# Mutating a nanobody against Nodulation protein D 1

The target is Nodulation protein D 1 from Polyangia: MTRARALWFPIRWGILRTPLNRGHFVCLFDPRHVRLGARPSKRTYLAQEHVIVSYNGDLRGTVEDRLGVERRVRCSVASFSAIGAIVDGSQLVATLPDVFAAQLVRQRPHLRSAPFPFAHPAGGMDLLWPAALDGDDACAFVRAAIIDIAKQRSSV

The starting nanobody, numbered sequentially along its chain: QVQLVESGGGLVQAGGSLRLSCAASGRTSSLLSVGWFRQAQGKEREFVATIAVRSGVTYYTNSVKGRFTISRDDATNTVYLQMNSLKPEDTAIYYCAAELSGSDSDDFTAKAYQYWGQGTQVTVSS

Predicted complex (target, then binder):
């Protein structure tokens, strides 16, 4: 066995993570086309047609996989920035983190948000790093700085 | 206001099939769902099945799952209940019912439904 293969085998396969922000999901909709009420019921939510963000697959399955219910999904988009254009002027409902919904409502003032009617699964953005670098002082300093910046933005 | 008119009831032998229809008219754009309840002699009205008007999502009471299928024709605003493998226990008056959007009820009680048809009799003989 060559040294390159031994170095490739993976004293480095562990991935560590920490949350950068903790959001909760909200329902984003255009109230000119969709009536959800101030606190939509689970039945009202599931009765709608939905658009999802299909980035890395994780958000696509959150409602279905964790809660054992099915939404009618009419389309998917690759980013939260595209959600606003799809929801604005339509009967579609999007479910996304509150911080992104707030940004889209600012950009598109006809849109509204309402509470997500299910118990909130874990969500938000994680910082990932290799376990081999966990003890490295320079990487730890940079991770701490990133975490501190993320906490300042979440508190506003 | 919404009006609901049922049809398709009748007498059928056990193991047979019937299809009920519910034609909806009026301000149907405000409806969340349309469904079916039934009331057997001497019993309370019970939930059978419902379909969401926009998404087509369906719910069934446990005793009819796999035997009954609810569907909707968007073009005619008509909801159907296909009833297969009928049992004498399915004998009842079947009512079409409609629920308004913006309701915050999660249960399937009759109180959650604002509009009702007059009912159609289904009788399943042994």
């Amino acid at each position: 066995m060559t040294r390159a293969r031994a170095l490739w085998f993976p004293i480095r396969w562990g991935i560590l993570r920490t949350p950068l922000n903790r959001g909760h999901f909200v329902c984003l909709f255009d109230p000119r086309h969709v009536r959800l009420g101030a606190r939509p019921s689970k039945r009202t939510y599931l009765a709608q047609e939905h658009v999802i963000v299909s980035y890395n697959g994780d958000l696509r399955g959150t409602v279905e996989d964790r809660l054992g219910v099915e939404r009618r999904v009419r389309c998917s988009v690759a980013s939260f920035s595209a959600i606003g254009a799809i929801v604005d002027g339509s009967q579609l409902v999007a479910t996304l983190p509150d911080v992104f919904a707030a940004q889209l409502v600012r950009q598109r003032p006809h849109l509204r948000s309402a509470p997500f009617p299910f118990a909130h699964p874990a969500g938000g953005m994680d910082l990932l790093w290799p376990a081999a670098l966990d003890g490295d002082d320079a990487c730890a300093f940079v991770r701490a700085a990133i975490i501190d910046i993320a906490k300042q933005r979440s508190s506003v | 206001q919404v009006q609901l008119v049922e049809s398709g009831g009748g007498l059928v032998q056990a193991g047979g099939s019937l299809r009920l229809s519910c034609a909806a008219s009026g301000r149907t754009s405000s409806l969340l769902s349309v469904g079916w309840f039934r009331q057997a002699q001497g019993k309370e009205r019970e939930f059978v099945a419902t379909i969401a008007v926009r998404s087509g999502v369906t719910y069934y009471t446990n005793s009819v799952k796999g035997r009954f299928t609810i569907s909707r024709d968007d073009a005619t605003n008509t909801v159907y209940l296909q009833m297969n493998s009928l049992k004498p226990e399915d004998t009842a008056i079947y009512y079409c019912a409609a629920e308004l959007s913006g309701s915050d009820s999660d249960d399937f009680t009759a109180k959650a439904y604002q509009y009702w048809g007059q009912g159609t009799q289904v009788t399943v003989s042994s």

Every structure here is a prediction, and each gain, loss or preservation of binding is computed rather than measured.

1. What does D104E, in the binder's CDR3, do to binding? It is computed to be favorable. D104 only grazes the target's R39 and S41, whereas E104 rests against target G37 and R39 and hydrogen-bonds to the backbone of A38 and R39. The binder's S105 also gains a backbone hydrogen bond to target R43. One extra methylene probably lets the same negative charge reach the target loop. This variant becomes the parent sequence.

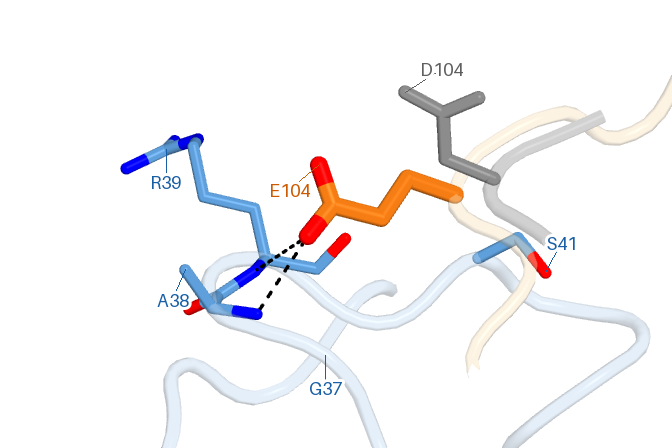
D104E beside target G37, A38, R39 and S41, with the old side chain gray, the new one orange and target residues blue. Throughout, dashed lines are the polar contacts of just the one model drawn; the discussion ignores those that don't recur across predictions.

2. How does a second acid nearby, G102D, fare? It is expected to hurt badly. The binder's G102 lies lightly against target R35, L36, G37 and T44, and with aspartate there the complex has no reliable predicted arrangement. A neighboring arginine might seem to invite an acid, but there may be no room for a side chain. The parent sequence stands.

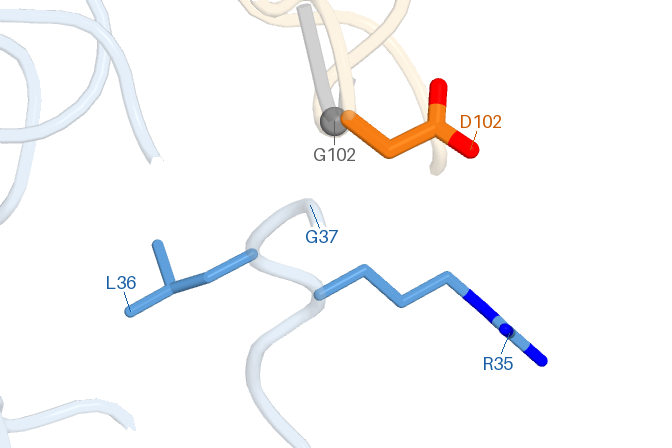
G102D with target R35, L36 and G37.

3. What happens when R54V in CDR2 joins E99D and S105R in CDR3? The combination is computed to be strongly unfavorable and is dropped. In the parent sequence, R54 hydrogen-bonds to the backbone of target H33 and leans on Q91, E99 forms a salt bridge with target R43, and the S105 backbone bonds to that same arginine. The variant cannot be placed with confidence. Valine has no side-chain donor and aspartate has less reach than glutamate, but the blame cannot be divided.

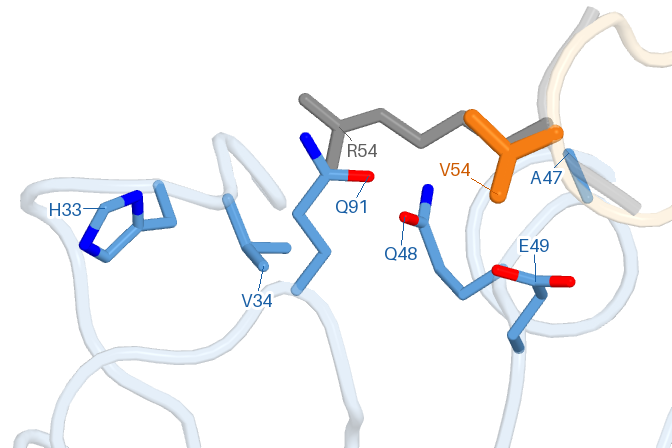
R54V, overlaid on the parent's pose, near target H33, V34 and Q91.

4. What about an aromatic ring in CDR3, with S103Y? A large penalty is computed, so serine stays. The binder's S103 makes backbone hydrogen bonds to target S41 and T44, where a loop runs into a helix. The tyrosine variant finds no convincing position on the target. Tyrosine has the same backbone groups, so the inference is that its side chain disturbs their close approach.

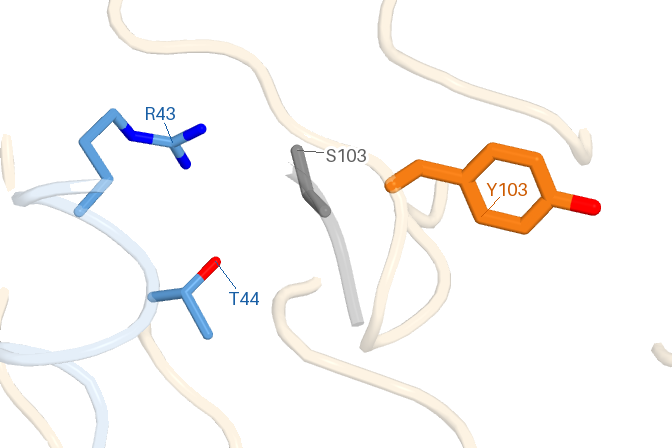
S103Y with target R43 and T44.

5. And a smaller, charged residue at the same place, S103D? This too is expected to hurt severely and is set aside. Again no trustworthy complex emerges to preserve the backbone bonds to target S41 and T44. Bulk alone is therefore an incomplete explanation. Serine may be particularly suited to the local shape of CDR3.

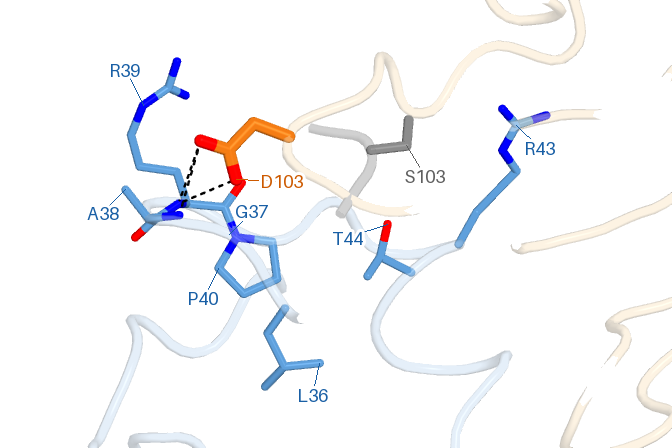
S103D with target residues L36 through P40, R43 and T44.

6. How do S101D, D107S and Y113G, all in CDR3, work together? They are computed to be highly unfavorable, and none is kept. In the parent sequence, S101 rests on target R35, the D107 backbone bonds to target R43, and Y113 just brushes R43. The variant's placement is uncertain. With a charge added, another removed and a ring deleted all at once, no single cause can be named.

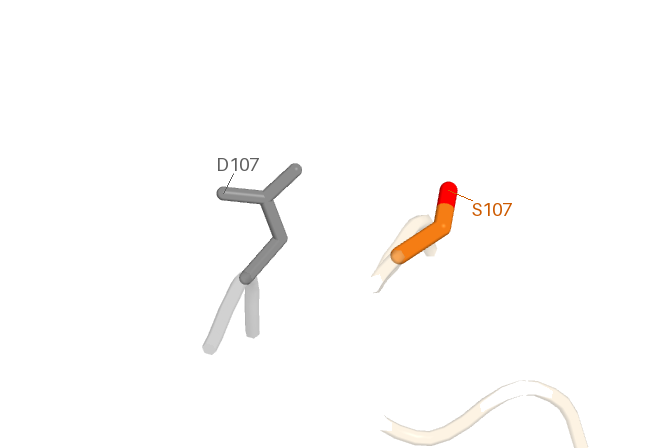
D107S, overlaid on the parent's pose, with no target residue close enough to draw.

7. What follows from V57T in CDR2 together with S103G and Y113R in CDR3? The set is expected to hurt greatly and is discarded. The binder's V57 and Y113 have only glancing contact with target L46 and R43 respectively, while S103 supplies backbone bonds to target S41 and T44. No dependable complex is predicted. Glycine could loosen the loop and arginine could repel target R43, though this variant separates neither effect.

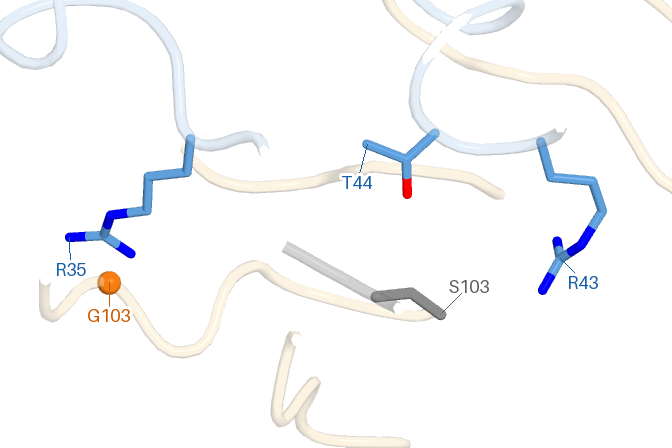
S103G, overlaid on the parent's pose, with target R35, R43 and T44.

8. What does a longer, neutral side chain do in CDR3, as in S101Q? It is expected to help. The serine lies against target R35, while the glutamine instead hydrogen-bonds to target Q48. The binder's S105 also picks up a backbone bond to target S41. An amide can both donate and accept hydrogen bonds, and its length plausibly reaches a partner that serine cannot. The parent sequence now carries D104E and S101Q.

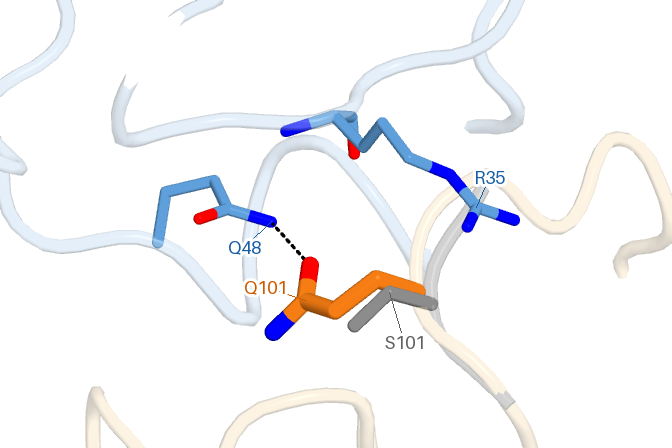
S101Q with target R35 and Q48.

9. Where do R54F in CDR2 and D106I and F108H in CDR3 lead? Together they are computed to be very unfavorable, leaving the parent sequence unchanged. There, R54 bonds to the backbone of target H33, and F108 lies against target R43. The binder's D106 touches target S41 and K42 and bonds to the backbone of K42 and R43. The variant has no credible docked structure. Aspartate suits the exposed backbone NH groups at the start of a helix, which isoleucine cannot satisfy, but any of the three mutations could be responsible.

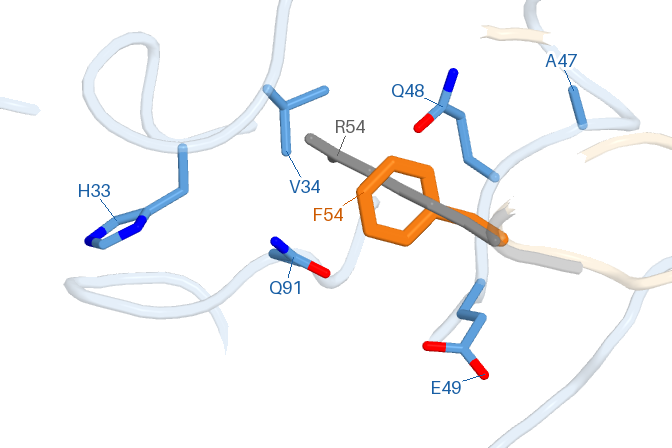
R54F, overlaid on the parent's pose, near target H33, V34 and Q91.

10. What is the effect of Y59L, at the end of CDR2? It is expected to hurt a great deal, and tyrosine is retained. The binder's Y59 lies against target R43, whereas leucine keeps no lasting contact with the target. An aromatic ring offers arginine a broad, flat surface, which a shorter, branched side chain probably cannot replace.

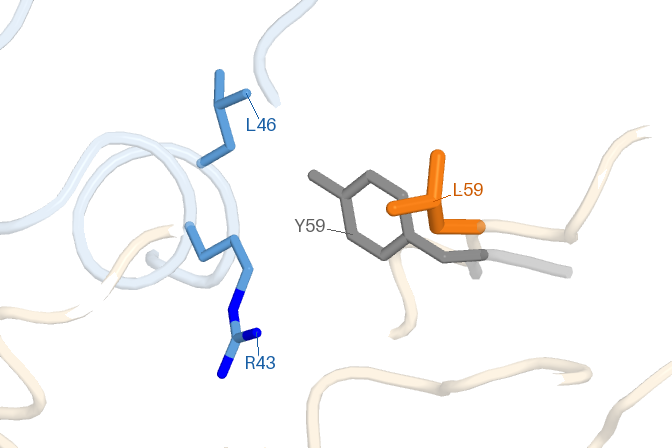
Y59L with target R43 and L46.

11. How about D107V alone, in CDR3? The mutation is computed to be sharply unfavorable and goes no further. The binder's D107 bonds to target R43 through its backbone, and the valine variant yields no reliable complex. That contact does not itself explain the loss, since valine has a backbone too. The aspartate may shape the loop or complement the positive charge nearby.

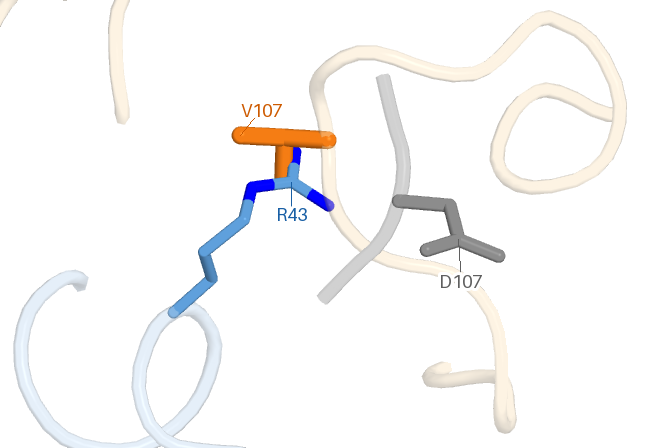
D107V, overlaid on the parent's pose, with target R43.

12. What comes of combining G102M, D107Q and Y113F in CDR3? A heavy loss of binding is expected, so the parent sequence stays. Its G102 now makes a backbone-to-backbone hydrogen bond with target R35, its D107 backbone bonds to target R43, and Y113 skims R43. How the variant would sit is unresolved. Positions 102 and 107 have each been sensitive alone, so even the mild-looking Y113F cannot be judged here.

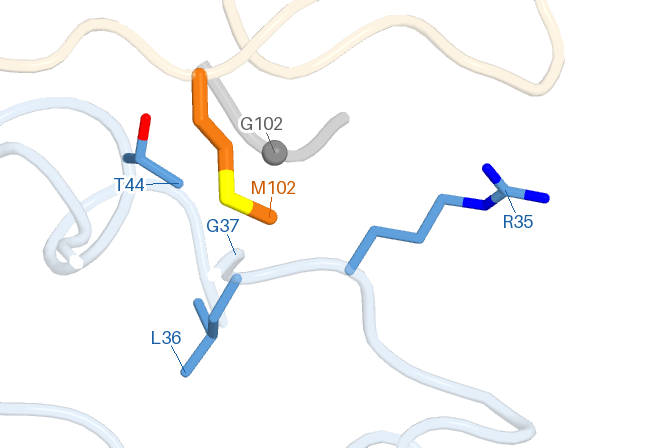
G102M with target R35, L36, G37 and T44.

13. What if position 59 takes a long, basic side chain, with Y59R? This is computed to be unfavorable, though less so than leucine, and is not adopted. The ring's contact with target R43 disappears, and the new arginine finds no stable partner. The binder also loses the bond from S55 to the backbone of target L46 and that from S105 to target S41. Like charges may repel, but the loss common to both replacements is the aromatic ring.

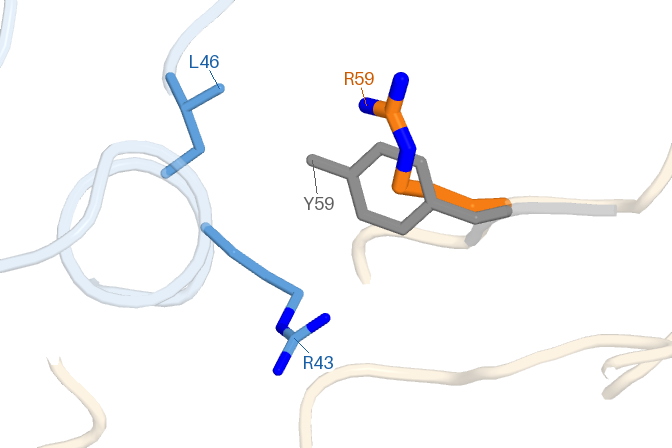
Y59R with target R43 and L46.

14. How does CDR2 respond to S55G? The mutation is expected to hurt, so serine remains. The binder's S55 hydrogen-bonds to the backbone of target L46 and A47, nestles against A47 and R72, and uses its own backbone to bond to both of those. Glycine keeps only the backbone-to-backbone bond with A47. The hydroxyl seems well suited to the exposed carbonyls at the end of the target helix.

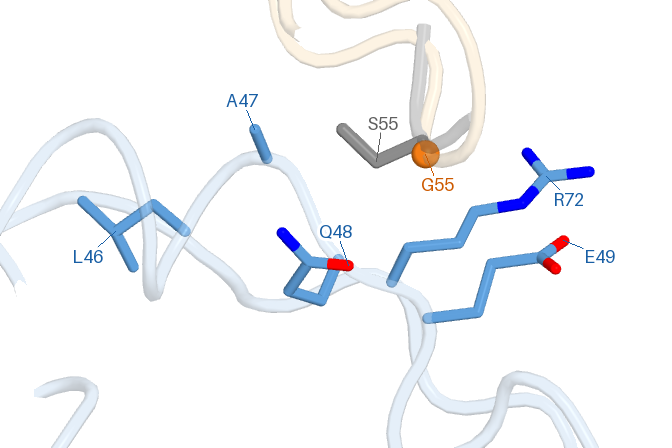
S55G with target L46, A47, Q48, E49 and R72.

15. What does Y113R, late in CDR3, do by itself? It is computed to be markedly unfavorable and is rejected. The binder's Y113 has only marginal contact with target R43, yet the variant cannot be docked with confidence. So small a contact hardly accounts for the result. Repulsion from target R43 or loss of support for CDR3 may contribute, and this mutation could have been enough to spoil variant 7.

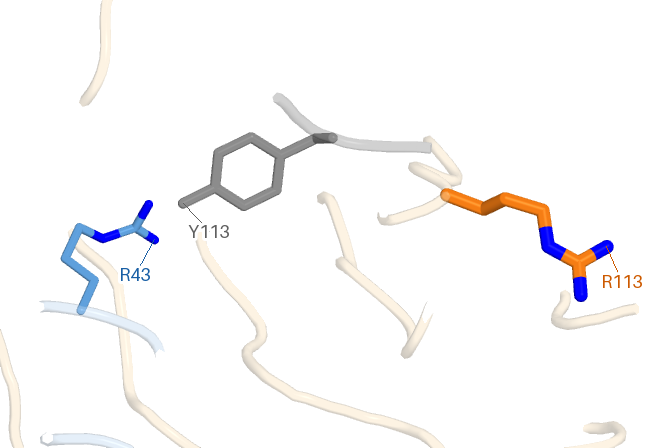
Y113R, overlaid on the parent's pose, with target R43.

16. What difference does one methyl group make, in G102A? It is expected to hurt severely, and glycine stays. The binder's G102 pairs its backbone with that of target R35, and the alanine variant has no well-defined binding position. Aspartate and alanine alone, and methionine in combination, all give this result. The position probably needs either the close approach or the backbone angles that only glycine allows.

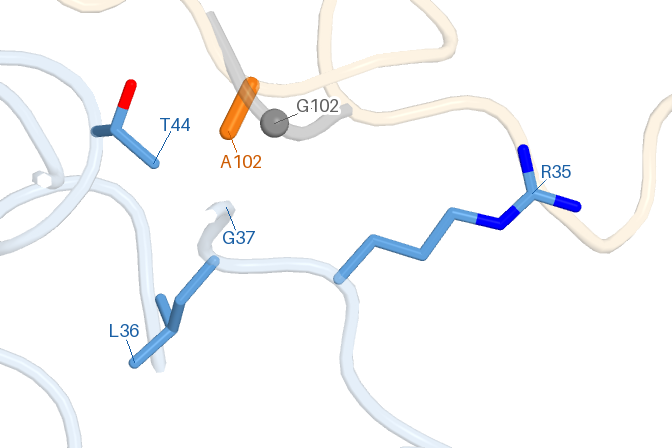
G102A with target R35, L36, G37 and T44.

17. How does S105R behave on its own in CDR3? It is computed to be roughly neutral, and the parent sequence is kept. The binder's S105 makes backbone bonds to target S41 and R43, and arginine retains the one to S41. The side chain seems to matter little here. This points toward R54V or E99D as the trouble in variant 3, although the parent sequence then lacked S101Q.

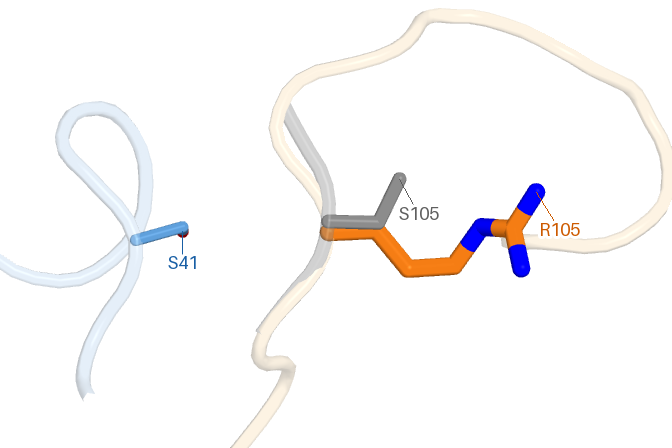
S105R with target S41.

18. What results from V53S in CDR2 with F108L and A112E in CDR3? The combination is computed to be favorable and becomes the parent sequence. The binder's L108 lies against target R43 as F108 did, and positions 53 and 112 have no persistent target contact before or after. The binder's E104 gains contact with target A38, while D106 loses its contact with target S41. These small shifts do not clearly explain the gain, and no one mutation can take the credit.

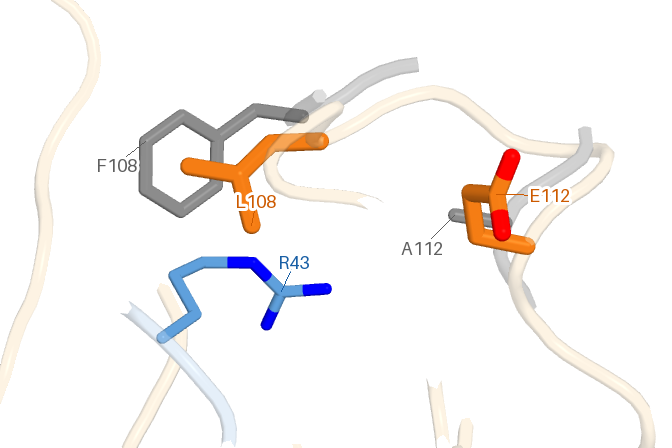
F108L and A112E with target R43.

The best design carries V53S, S101Q, D104E, F108L and A112E. It is predicted to bind far better than the starting nanobody, with moderate confidence in the modelled interface.

Its sequence is: QVQLVESGGGLVQAGGSLRLSCAASGRTSSLLSVGWFRQAQGKEREFVATIASRSGVTYYTNSVKGRFTISRDDATNTVYLQMNSLKPEDTAIYYCAAELQGSESDDLTAKEYQYWGQGTQVTVSS

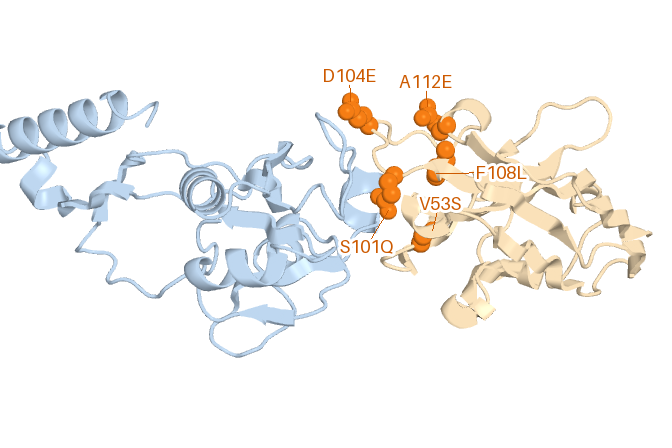
The final complex, with the target pale blue, the binder pale orange and side chains that differ from the start shown as orange spheres.

The predictions favor a binder that surrounds target R43, with an aromatic ring at 59, a salt-bridging glutamate at 99, aspartates at 106 and 107, and a hydrophobic side chain at 108, where leucine serves in the best design. Along the target stretch from R35 to T44, they favor glycine at binder position 102 and serine at 103 for close backbone bonding, and glutamate at 104 to reach the loop. Glutamine at 101 adds a bond to target Q48.

At the other end of the target helix, the binder's L32 and A52 cover target A47, and S55 supplies a small hydroxyl for the backbone of L46 and A47. The binder's R54 reaches target H33 and Q91, although, like E99 and D106, it is never mutated alone.

The predictions argue against a side chain at binder position 102, tyrosine or aspartate at 103, valine at 107, arginine at 113, and removing the ring at 59 or the hydroxyl at 55. Apart from the tolerant position 105, they favor preserving the residues that bond through their backbones, while lengthening polar side chains at 101 and 104.